# Designing a minibinder for YxlF

The target is the bacterial putative ABC transporter ATP-binding protein YxlF.

Target sequence: MGVALHCDNLGKAFGRRWLFRHLSVTVSSGTCVVIVGPNGSGKTTLLRMLCGLAAPTEGAIWWHRDGLRVPPRMARRWLGAVLPDCEPYAELTAAENLQMVAALQGVPTERAAEWLERVQLRHAQHQLVGTFSSGMRLRLKLAMALVHTPVVLLLDEPTAFLDAAGRHLVGELIAAQKQRGLVVLATNDERDVAYGDRQIILGTDTAPTAD

Starting binder sequence: MSKDFRKLLELFLEYVKGKKEGNSEESKEKLIKYGKEKGIDKSAVYWIIYYADIMGFPNLDEVIKLLEEILKRKD

Structure prediction before any mutation:
């Protein structure tokens, strides 16, 4: 049943400037890990590294599941991600975007309607995403991240533009995800930090967190 | 749907058909070049490539079907 994340002496630099170094942490299923730190400290970059969209400068990342140990690029079907890199197409409808992701992830496209209902977008299923508010777009991104029932959910600032109902939805999705695996949440919003069982603190000399 | 986005989807369809057939490097390069050249959202180009690279062969038929259905919409 379990999934685990292992970071070993992980560091990332751009040019001569290190965002962080020497990050070592192991996190297992049933956990929400919160990455905190100032803007520019590497929170989004760390999430991108965890799903194979950016390479470490130092160290290594491993995902472990069912006796397999794989690098991030080989774990992508295990992961769902709400990241800047994962935007829906503005010129497609919400349903079309979600059906495409479902197909690409190898799950029945009928799940698109179920997830639009789950994230409270059924009423907008045939609207072009280019007409969406930021909150509607984020709800669609959550559905796209979850349509294949991943064991890991990666969230970059997931409540920044949500009202109370949207924040409640995110909390429900985090709780559900912890029951089947792992959540990694990047945020500086103290209300969202409270979801964390563990913290990773960036923006200083980074150390493994076991708060 | 804009003419530029329709062309992007046509190139994506070509890429997906090529990937199913085991011959997709040229079509992948054309898709990436077109997206960059037209200034179509770079995140959207990465999204297409990211998901297509993780697809297994059985699911490519459904992606092809969806793209063909979308492309039947008149502008």
């Amino acid at each position: 049943m379990g999934v685990a994340l292992h970071c070993d002496n992980l560091g990332k630099a751009f040019g001569r400037r290190w965002l962080f170094r020497h990050l070592s942490v192991t996190v297992s299923s049933g956990t929400c890990v919160v990455i905190v730190g100032p803007n520019g400290s590497g929170k989004t970059t760390l999430l991108r590294m965890l799903c194979g969209l950016a390479a470490p400068t130092e160290g290594a990342i491993w995902w472990h599941r069912d006796g397999l140990r794989v690098p991030p690029r080989m774990a992508r079907r295990w992961l769902g991600a709400v990241l800047p890199d994962c935007e829906p197409y503005a010129e497609l409808t919400a349903a079309e975007n979600l059906q495409m992701v479902a197909a690409l992830q190898g799950v029945p496209t009928e799940r698109a309607a179920e997830w639009l209902e789950r994230v409270q977008l059924r009423h907008a299923q045939h609207q072009l995403v280019g007409t969406f508010s930021s909150g509607m777009r984020l709800r669609l991104k959550l559905a796209m991240a979850l349509v294949h029932t991943p064991v890991v959910l990666l969230l970059d600032e997931p409540t920044a533009f949500l009202d109370a109902a949207g924040r409640h939805l995110v909390g429900e999705l985090i709780a559900a995800q912890k029951q089947r695996g792992l959540v990694v949440l990047a945020t500086n919003d103290e209300r969202d930090v409270a979801y964390g069982d563990r913290q990773i603190i960036l923006g200083t000399d980074t150390a493994p967190t076991a708060d | 749907m804009s003419k530029d986005f329709r062309k992007l989807l046509e190139l994506f369809l070509e890429y997906v058909k090529g990937k199913k057939e085991g011959n997709s490097e040229e079509s992948k390069e054309k898709l990436i070049k077109y997206g960059k050249e037209k200034g179509i959202d770079k995140s959207a180009v990465y999204w297409i490539i990211y998901y297509a690279d993780i697809m297994g062969f059985p699911n490519l038929d459904e992606v092809i079907k969806l793209l063909e259905e979308i492309l039947k919409r008149k502008d």

All structures and binding effects described here come from computation rather than measurement.

## 1. What does p.Tyr51Thr + p.Gly56Gln do to the starting design?

Predicted affinity is higher, and this candidate becomes the best design so far. Binder Tyr51, in helix 3, lies against target Val101, Leu104 and Gln105, whereas the smaller threonine meets target Gly52. Gln56, in a binder loop, has no steady partner. Elsewhere, binder Leu8, Phe12 and Lys42 gain contacts with target Tyr89, Leu104 and Asp85, respectively. Removing the bulky ring may let the binder settle differently, though neither replacement is tested alone.

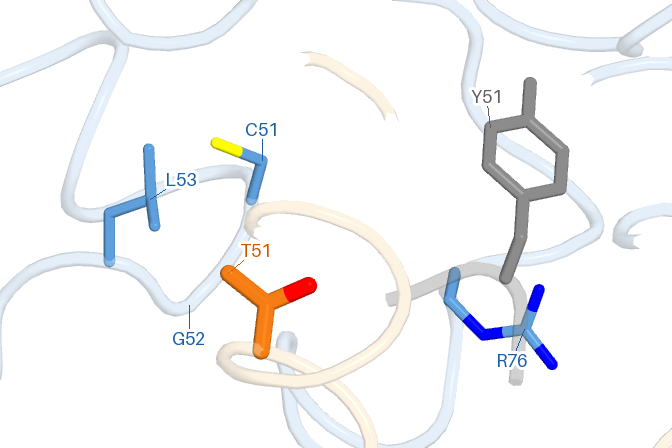
The site of p.Tyr51Thr, with the old binder laid onto the new pose, shows the old side chain in gray, the new in orange, and target Cys51, Gly52, Leu53 and Arg76 in blue. In every panel, a dashed line is a polar contact in that particular model; the text goes by what most predictions agree on, which may be fewer bonds.

## 2. How does p.Ile48Phe + p.Ile70Val + p.Arg73Gln fare?

It is predicted to be severely damaging and is dropped. In helix 3, binder Phe48 reaches target Tyr89, Met100 and Val101, but the pose shifts and the contacts just gained by binder Leu8, Phe12 and Lys42 disappear. In helix 4, Val70 trades target Leu92 for Glu96, and neutral Gln73 cannot keep the salt bridge to that glutamate. The larger ring may displace more than it adds.

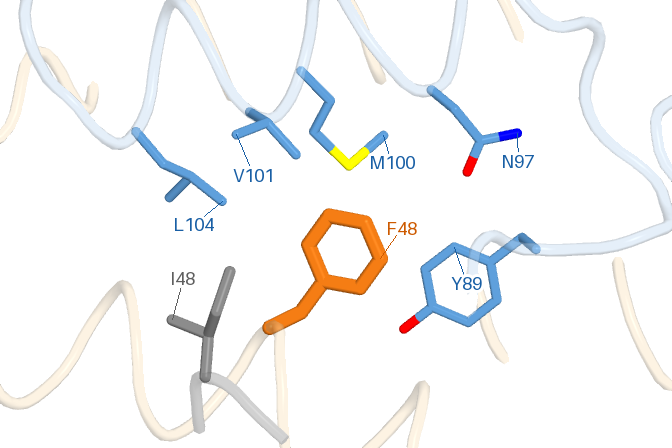
Target Tyr89, Met100, Val101 and Leu104 surround p.Ile48Phe, with the old binder laid onto the new pose.

## 3. What follows from p.Phe5Asp + p.Lys42Tyr + p.Leu67Phe?

Predicted affinity is far lower, so the best design so far stands. Beforehand, binder Phe5 rests against target Tyr89, Glu91 and Leu92, binder Lys42 meets target Asp85 and Glu87, and binder Leu67 touches target Met100. The candidate cannot be placed reliably, so no new contacts explain the result. Putting an acid near target Glu91 is one plausible cause.

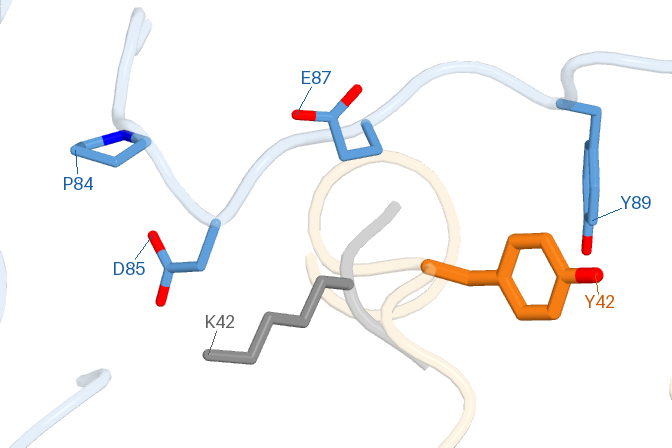
The p.Lys42Tyr replacement appears with target Pro84, Asp85, Glu87 and Tyr89.

## 4. What is the effect of p.Leu8Ala + p.Lys42Gly + p.Ser43Ala?

These replacements are predicted to be damaging and are not kept. Binder Ala8 no longer reaches target Tyr89. In the loop before helix 3, Gly42 and Ala43 lose backbone hydrogen bonds to target Glu87 and Asp85, and the serine's bond to target Tyr89 goes too. Backbone bonds need no particular side chain in principle, but flexible glycine may loosen the loop that presents them.

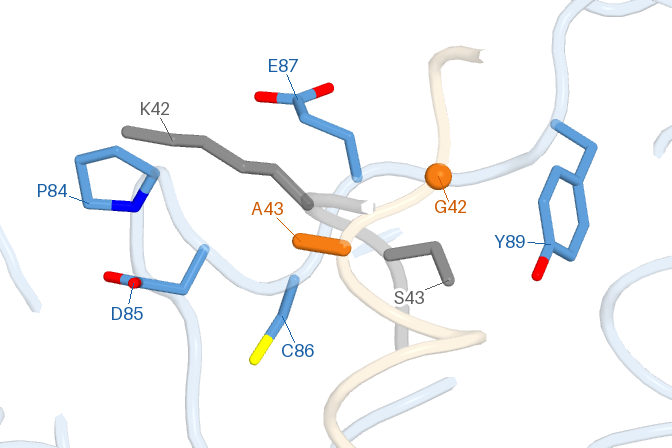
Target Asp85, Cys86, Glu87 and Tyr89 are drawn beside p.Lys42Gly + p.Ser43Ala.

## 5. Where does p.Thr51Ser + p.Asp53Asn + p.Phe57Leu lead?

It leads to lower predicted affinity and is set aside. Binder Ser51 leaves target Gly52, and binder Leu57 only grazes target Leu104, where phenylalanine sat closely. Binder Asn53 gains target Arg76, but the pose moves and binder Lys42 and Ser43 lose their hydrogen bonds. Local replacements can apparently unsettle another part of the interface.

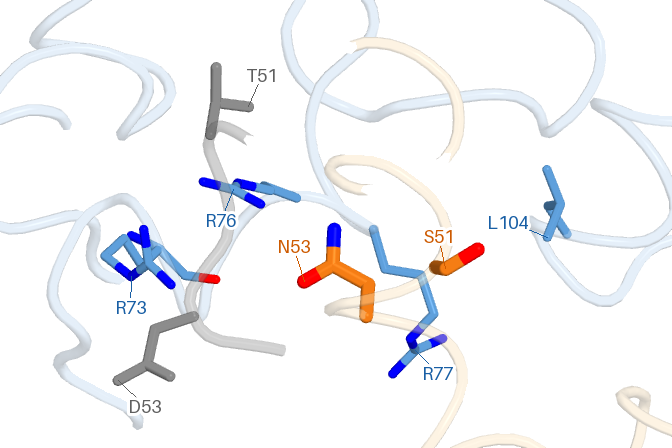
With the old binder overlaid on the new pose, p.Thr51Ser + p.Asp53Asn is shown near target Arg73, Arg76, Arg77 and Leu104.

## 6. What happens with p.Phe5Tyr + p.Val45Lys + p.Arg73Met?

Predicted affinity is much lower, and none is retained. Binder Tyr5 keeps target Tyr89 and Glu91 but loses Leu92. In helix 3, Lys45 abandons valine's contacts with target Tyr89 and Leu104 for a salt bridge to Asp85, while binder Met73 loses the bridge to target Glu96. The pose shifts, and hydrogen bonds from binder Ser43 and Ala44 break. The new charge pair seems a poor exchange for these losses.

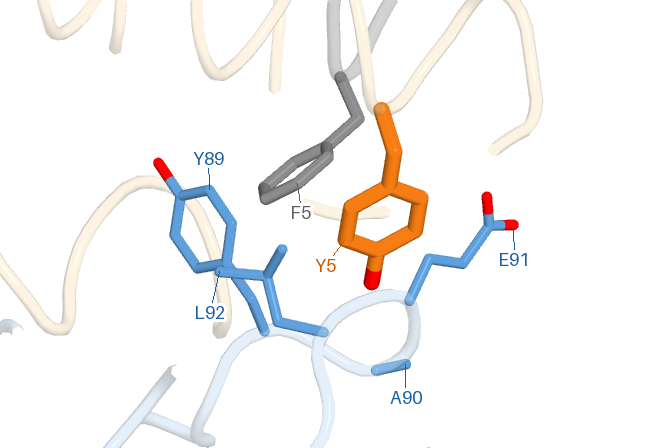
This view shows p.Phe5Tyr with target Tyr89, Ala90, Glu91 and Leu92.

## 7. How does p.Gln56Gly + p.Pro58Asp compare?

The pair is predicted to be damaging relative to the best design so far, which stays. Both binder loop residues engage target Arg77, Gly56 through a backbone hydrogen bond and Asp58 through a salt bridge. However, proline's contact with target Gly106 is lost, as is the backbone bond from binder Ser43 to target Asp85. Adding glycine and removing proline may leave the loop too mobile.

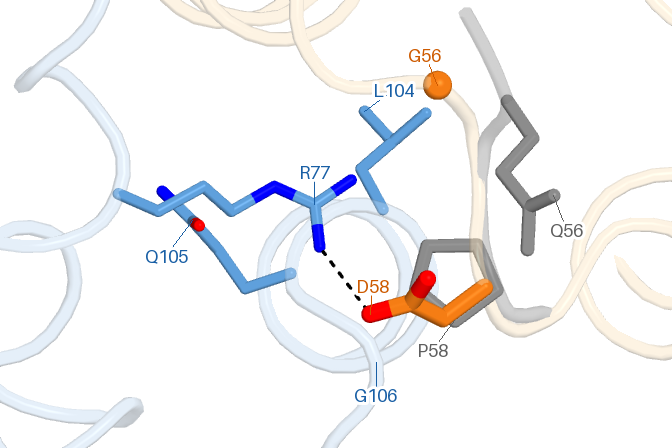
Target Arg77, Leu104, Gln105 and Gly106 accompany p.Gln56Gly + p.Pro58Asp.

## 8. What comes of p.Ile54Val + p.Leu66Glu + p.Leu67Ser?

This candidate has far lower predicted affinity and is discarded. Both leucines of binder helix 4 lie against target Met100, which glutamate and serine merely brush. Binder Val54 gains target Arg76, but binder Leu8, Phe12 and Lys42 lose contacts. Methionine offers a greasy surface, probably ill suited to a charged or small polar neighbor.

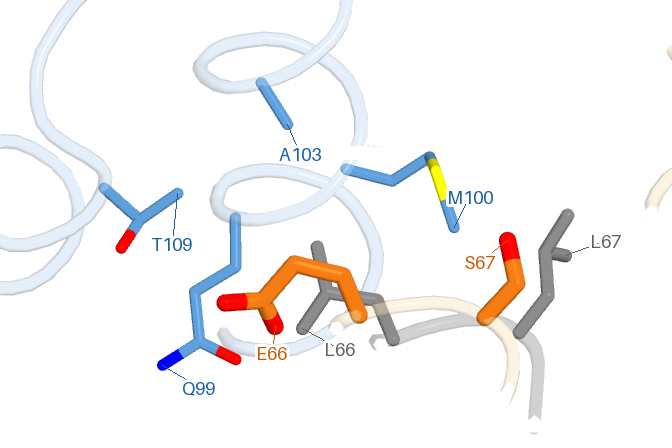
The p.Leu66Glu + p.Leu67Ser pair is drawn with target Gln99, Met100, Ala103 and Thr109.

## 9. What does p.Val45Glu + p.Asn59Thr change?

Predicted affinity is lower, so both are left behind. Binder Glu45 finds no steady partner in place of target Tyr89 and Leu104, and binder loop position 59 moves from target Ala103 to Gly106. The binder repositions, losing hydrogen bonds from Lys42 and Ser43. Together with candidate 6, this suggests that position 45 suits a nonpolar side chain better than either charge.

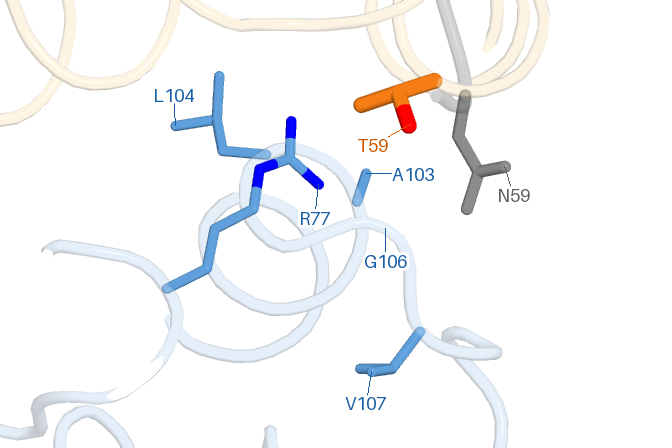
Target Arg77, Ala103, Leu104, Gly106 and Val107 frame p.Asn59Thr.

## 10. How does the design respond to p.Leu8Tyr + p.Ile54Thr + p.Asn59Lys?

The combination is predicted to be advantageous and is carried forward as the best design so far. In helix 1, Tyr8 preserves the contact with target Tyr89 and adds a hydrogen bond, which a leucine side chain cannot make. Binder Lys59 keeps target Ala103 and extends along Gly106, Val107 and Pro108, perhaps using its long hydrocarbon stem. Binder Thr54 only skims target Met74, while binder Ile40 gains target Tyr89. Positions 8 and 59 are the likelier contributors, but their effects are not separated.

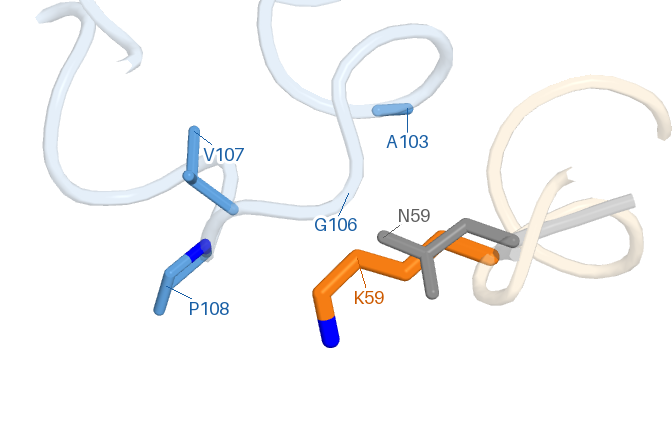
The p.Asn59Lys replacement is shown with target Ala103, Gly106, Val107 and Pro108.

## 11. What results from p.Glu21Ala + p.Tyr50Glu?

Predicted affinity is about the same, and the pair is not adopted. Binder position 21, in helix 1, has no steady target contact either way. Position 50, in helix 3, swaps faint contacts with target Gly52, Leu53 and Arg73 for a faint one with Arg76. Both positions seem peripheral, although neighboring binder Trp47 switches its hydrogen bonding from target Cys51 to Arg76.

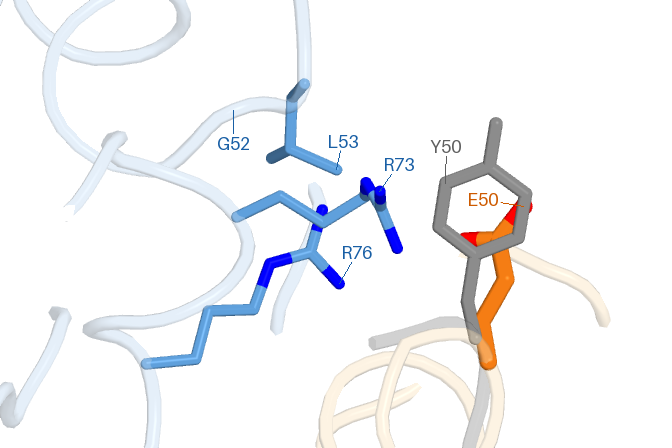
Target Gly52, Leu53, Arg73 and Arg76 appear around p.Tyr50Glu.

## 12. How does p.Asp4Ala + p.Ile48Met + p.Ala52Phe turn out?

It is predicted to be damaging and goes no further. Binder Met48 retains target Val101 and Leu104 but gives up Arg76 and Gln105. Neither binder Ala4 nor Phe52 makes a lasting contact, and Ala44, Val45 and Trp47 of helix 3 all lose interactions. Branched isoleucine may seat this helix better than flexible methionine or the earlier phenylalanine.

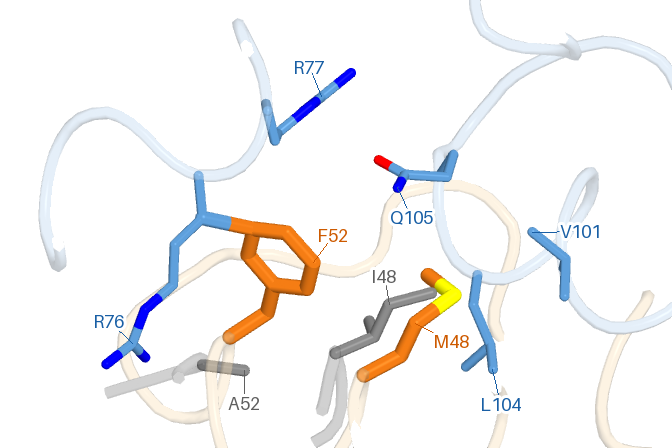
Here p.Ile48Met + p.Ala52Phe is drawn with target Arg76, Arg77, Val101, Leu104 and Gln105.

## 13. What about p.Tyr8Thr + p.Asp41Arg + p.Trp47Tyr?

Predicted affinity is lower, leaving the best design so far in place. Binder Thr8 loses the hydrogen bond to target Tyr89, and binder loop residue Arg41 hardly reaches target Asp85. In helix 3, Tyr47 still touches target Cys51, Leu53 and Cys86, but lacks tryptophan's contacts with Arg76, Leu79 and Ala81 and its bond to the Cys51 backbone. The smaller ring probably underfills this site.

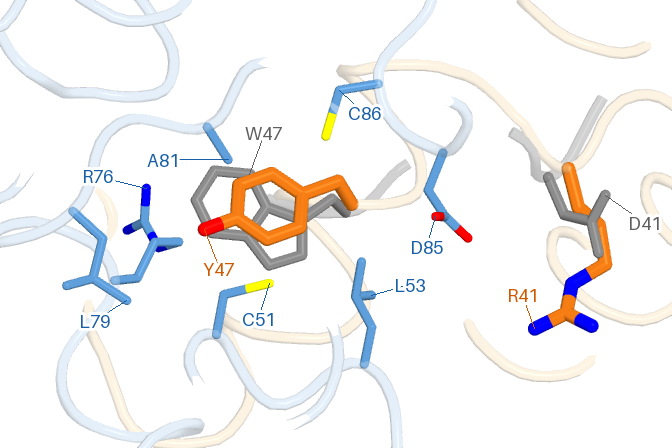
Target Cys51, Leu53, Arg76, Leu79, Ala81, Asp85 and Cys86 are shown with p.Asp41Arg + p.Trp47Tyr.

## 14. What does p.Phe5Asn + p.Ala44Ile bring?

The pair is predicted to be strongly damaging and is rejected. Binder Asn5 forms hydrogen bonds with target Tyr89 and Glu91 but leaves Leu92, and binder Tyr8 loses its own bond to target Tyr89. In helix 3, Ile44 keeps the backbone bond to target Glu87 while trading Cys86 for Met144. New polar bonds may not repay the loss of an aromatic ring, though the bulkier Ile44 could also contribute.

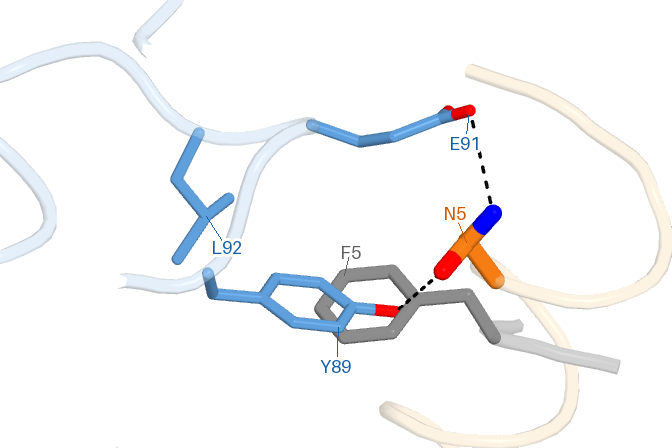
The p.Phe5Asn site is pictured with target Tyr89, Glu91 and Leu92.

## 15. How does p.Lys42His + p.Tyr46Leu perform?

It is predicted to be tolerated, with little change, and is not carried forward. Binder His42 reproduces lysine's contact with target Asp85 and its backbone bond to Glu87, so lysine itself seems dispensable. In helix 3, tyrosine and leucine at position 46 both just graze target Tyr89.

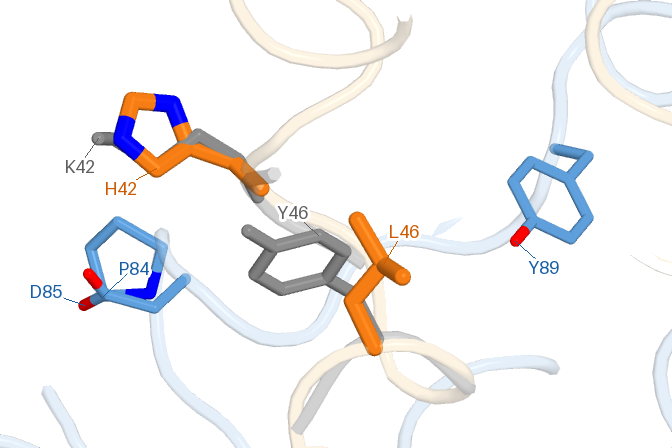
Target Pro84, Asp85 and Tyr89 are displayed with p.Lys42His + p.Tyr46Leu.

## 16. What is the outcome of p.Phe5Lys + p.Leu66Phe?

Predicted affinity is far lower, and neither is kept. Binder Lys5 makes a salt bridge with target Glu91 but loses Leu92, while binder Ser2 and Tyr8 lose their hydrogen bonds. Binder Phe66 retains target Gln99 and Met100 and adds Glu96. The losses cluster around position 5, making that replacement the likelier cause.

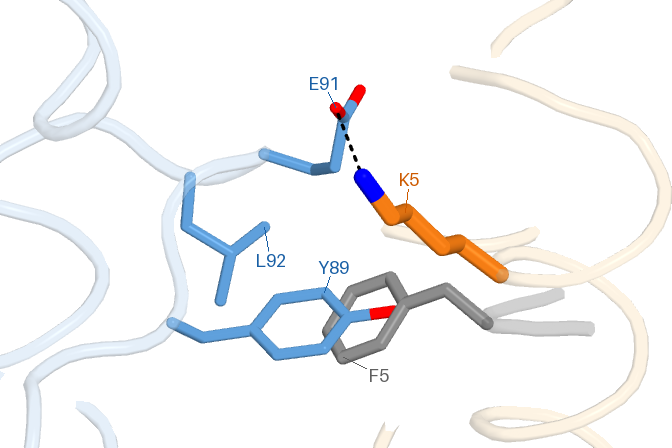
This close-up shows p.Phe5Lys with target Tyr89, Glu91 and Leu92.

## Which design is best overall?

Candidate 10 is best, with far higher predicted affinity than the start. It carries p.Leu8Tyr + p.Tyr51Thr + p.Ile54Thr + p.Gly56Gln + p.Asn59Lys, and its interface is modelled with confidence.

Final binder sequence: MSKDFRKYLELFLEYVKGKKEGNSEESKEKLIKYGKEKGIDKSAVYWIIYTADTMQFPKLDEVIKLLEEILKRKD

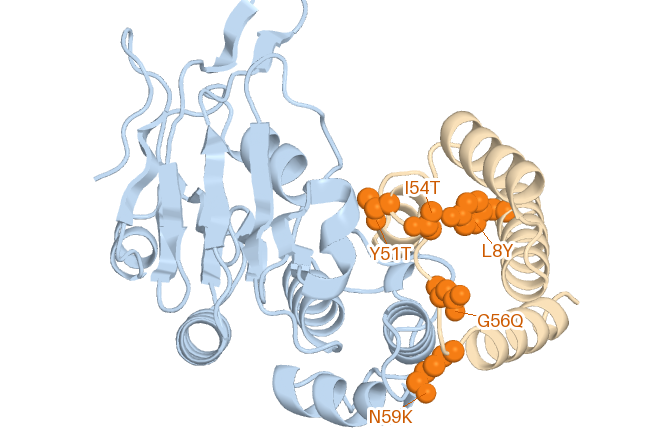
The whole final complex shows the target in pale blue and the binder in pale orange, with side chains that differ from the start as orange spheres.

## What does this target want from a binder?

Because replacements always come in groups, preferences at single positions are inferences. Around target Tyr89, Glu91 and Leu92, the predictions favor phenylalanine at binder position 5 and a hydrogen-bonding tyrosine at 8. They also favor a backbone at binder positions 42 to 44 that pairs with target Asp85 and Glu87, with either lysine or histidine at 42.

In helix 3, the preferred residues are nonpolar Val45, large Trp47 and branched Ile48. Beyond it, binder Phe57 covers target Leu104, long Lys59 follows the target loop at Gly106 to Pro108, binder leucines 66 and 67 meet target Met100, and binder Arg73 pairs with target Glu96. Binder positions 21, 46 and 50 appear permissive.

The predictions argue against replacing binder Phe5, putting charged or polar residues at 45, 66 or 67, and loosening the contact loops. They also caution against judging a candidate by a new salt bridge when packing and hydrogen bonds are lost elsewhere.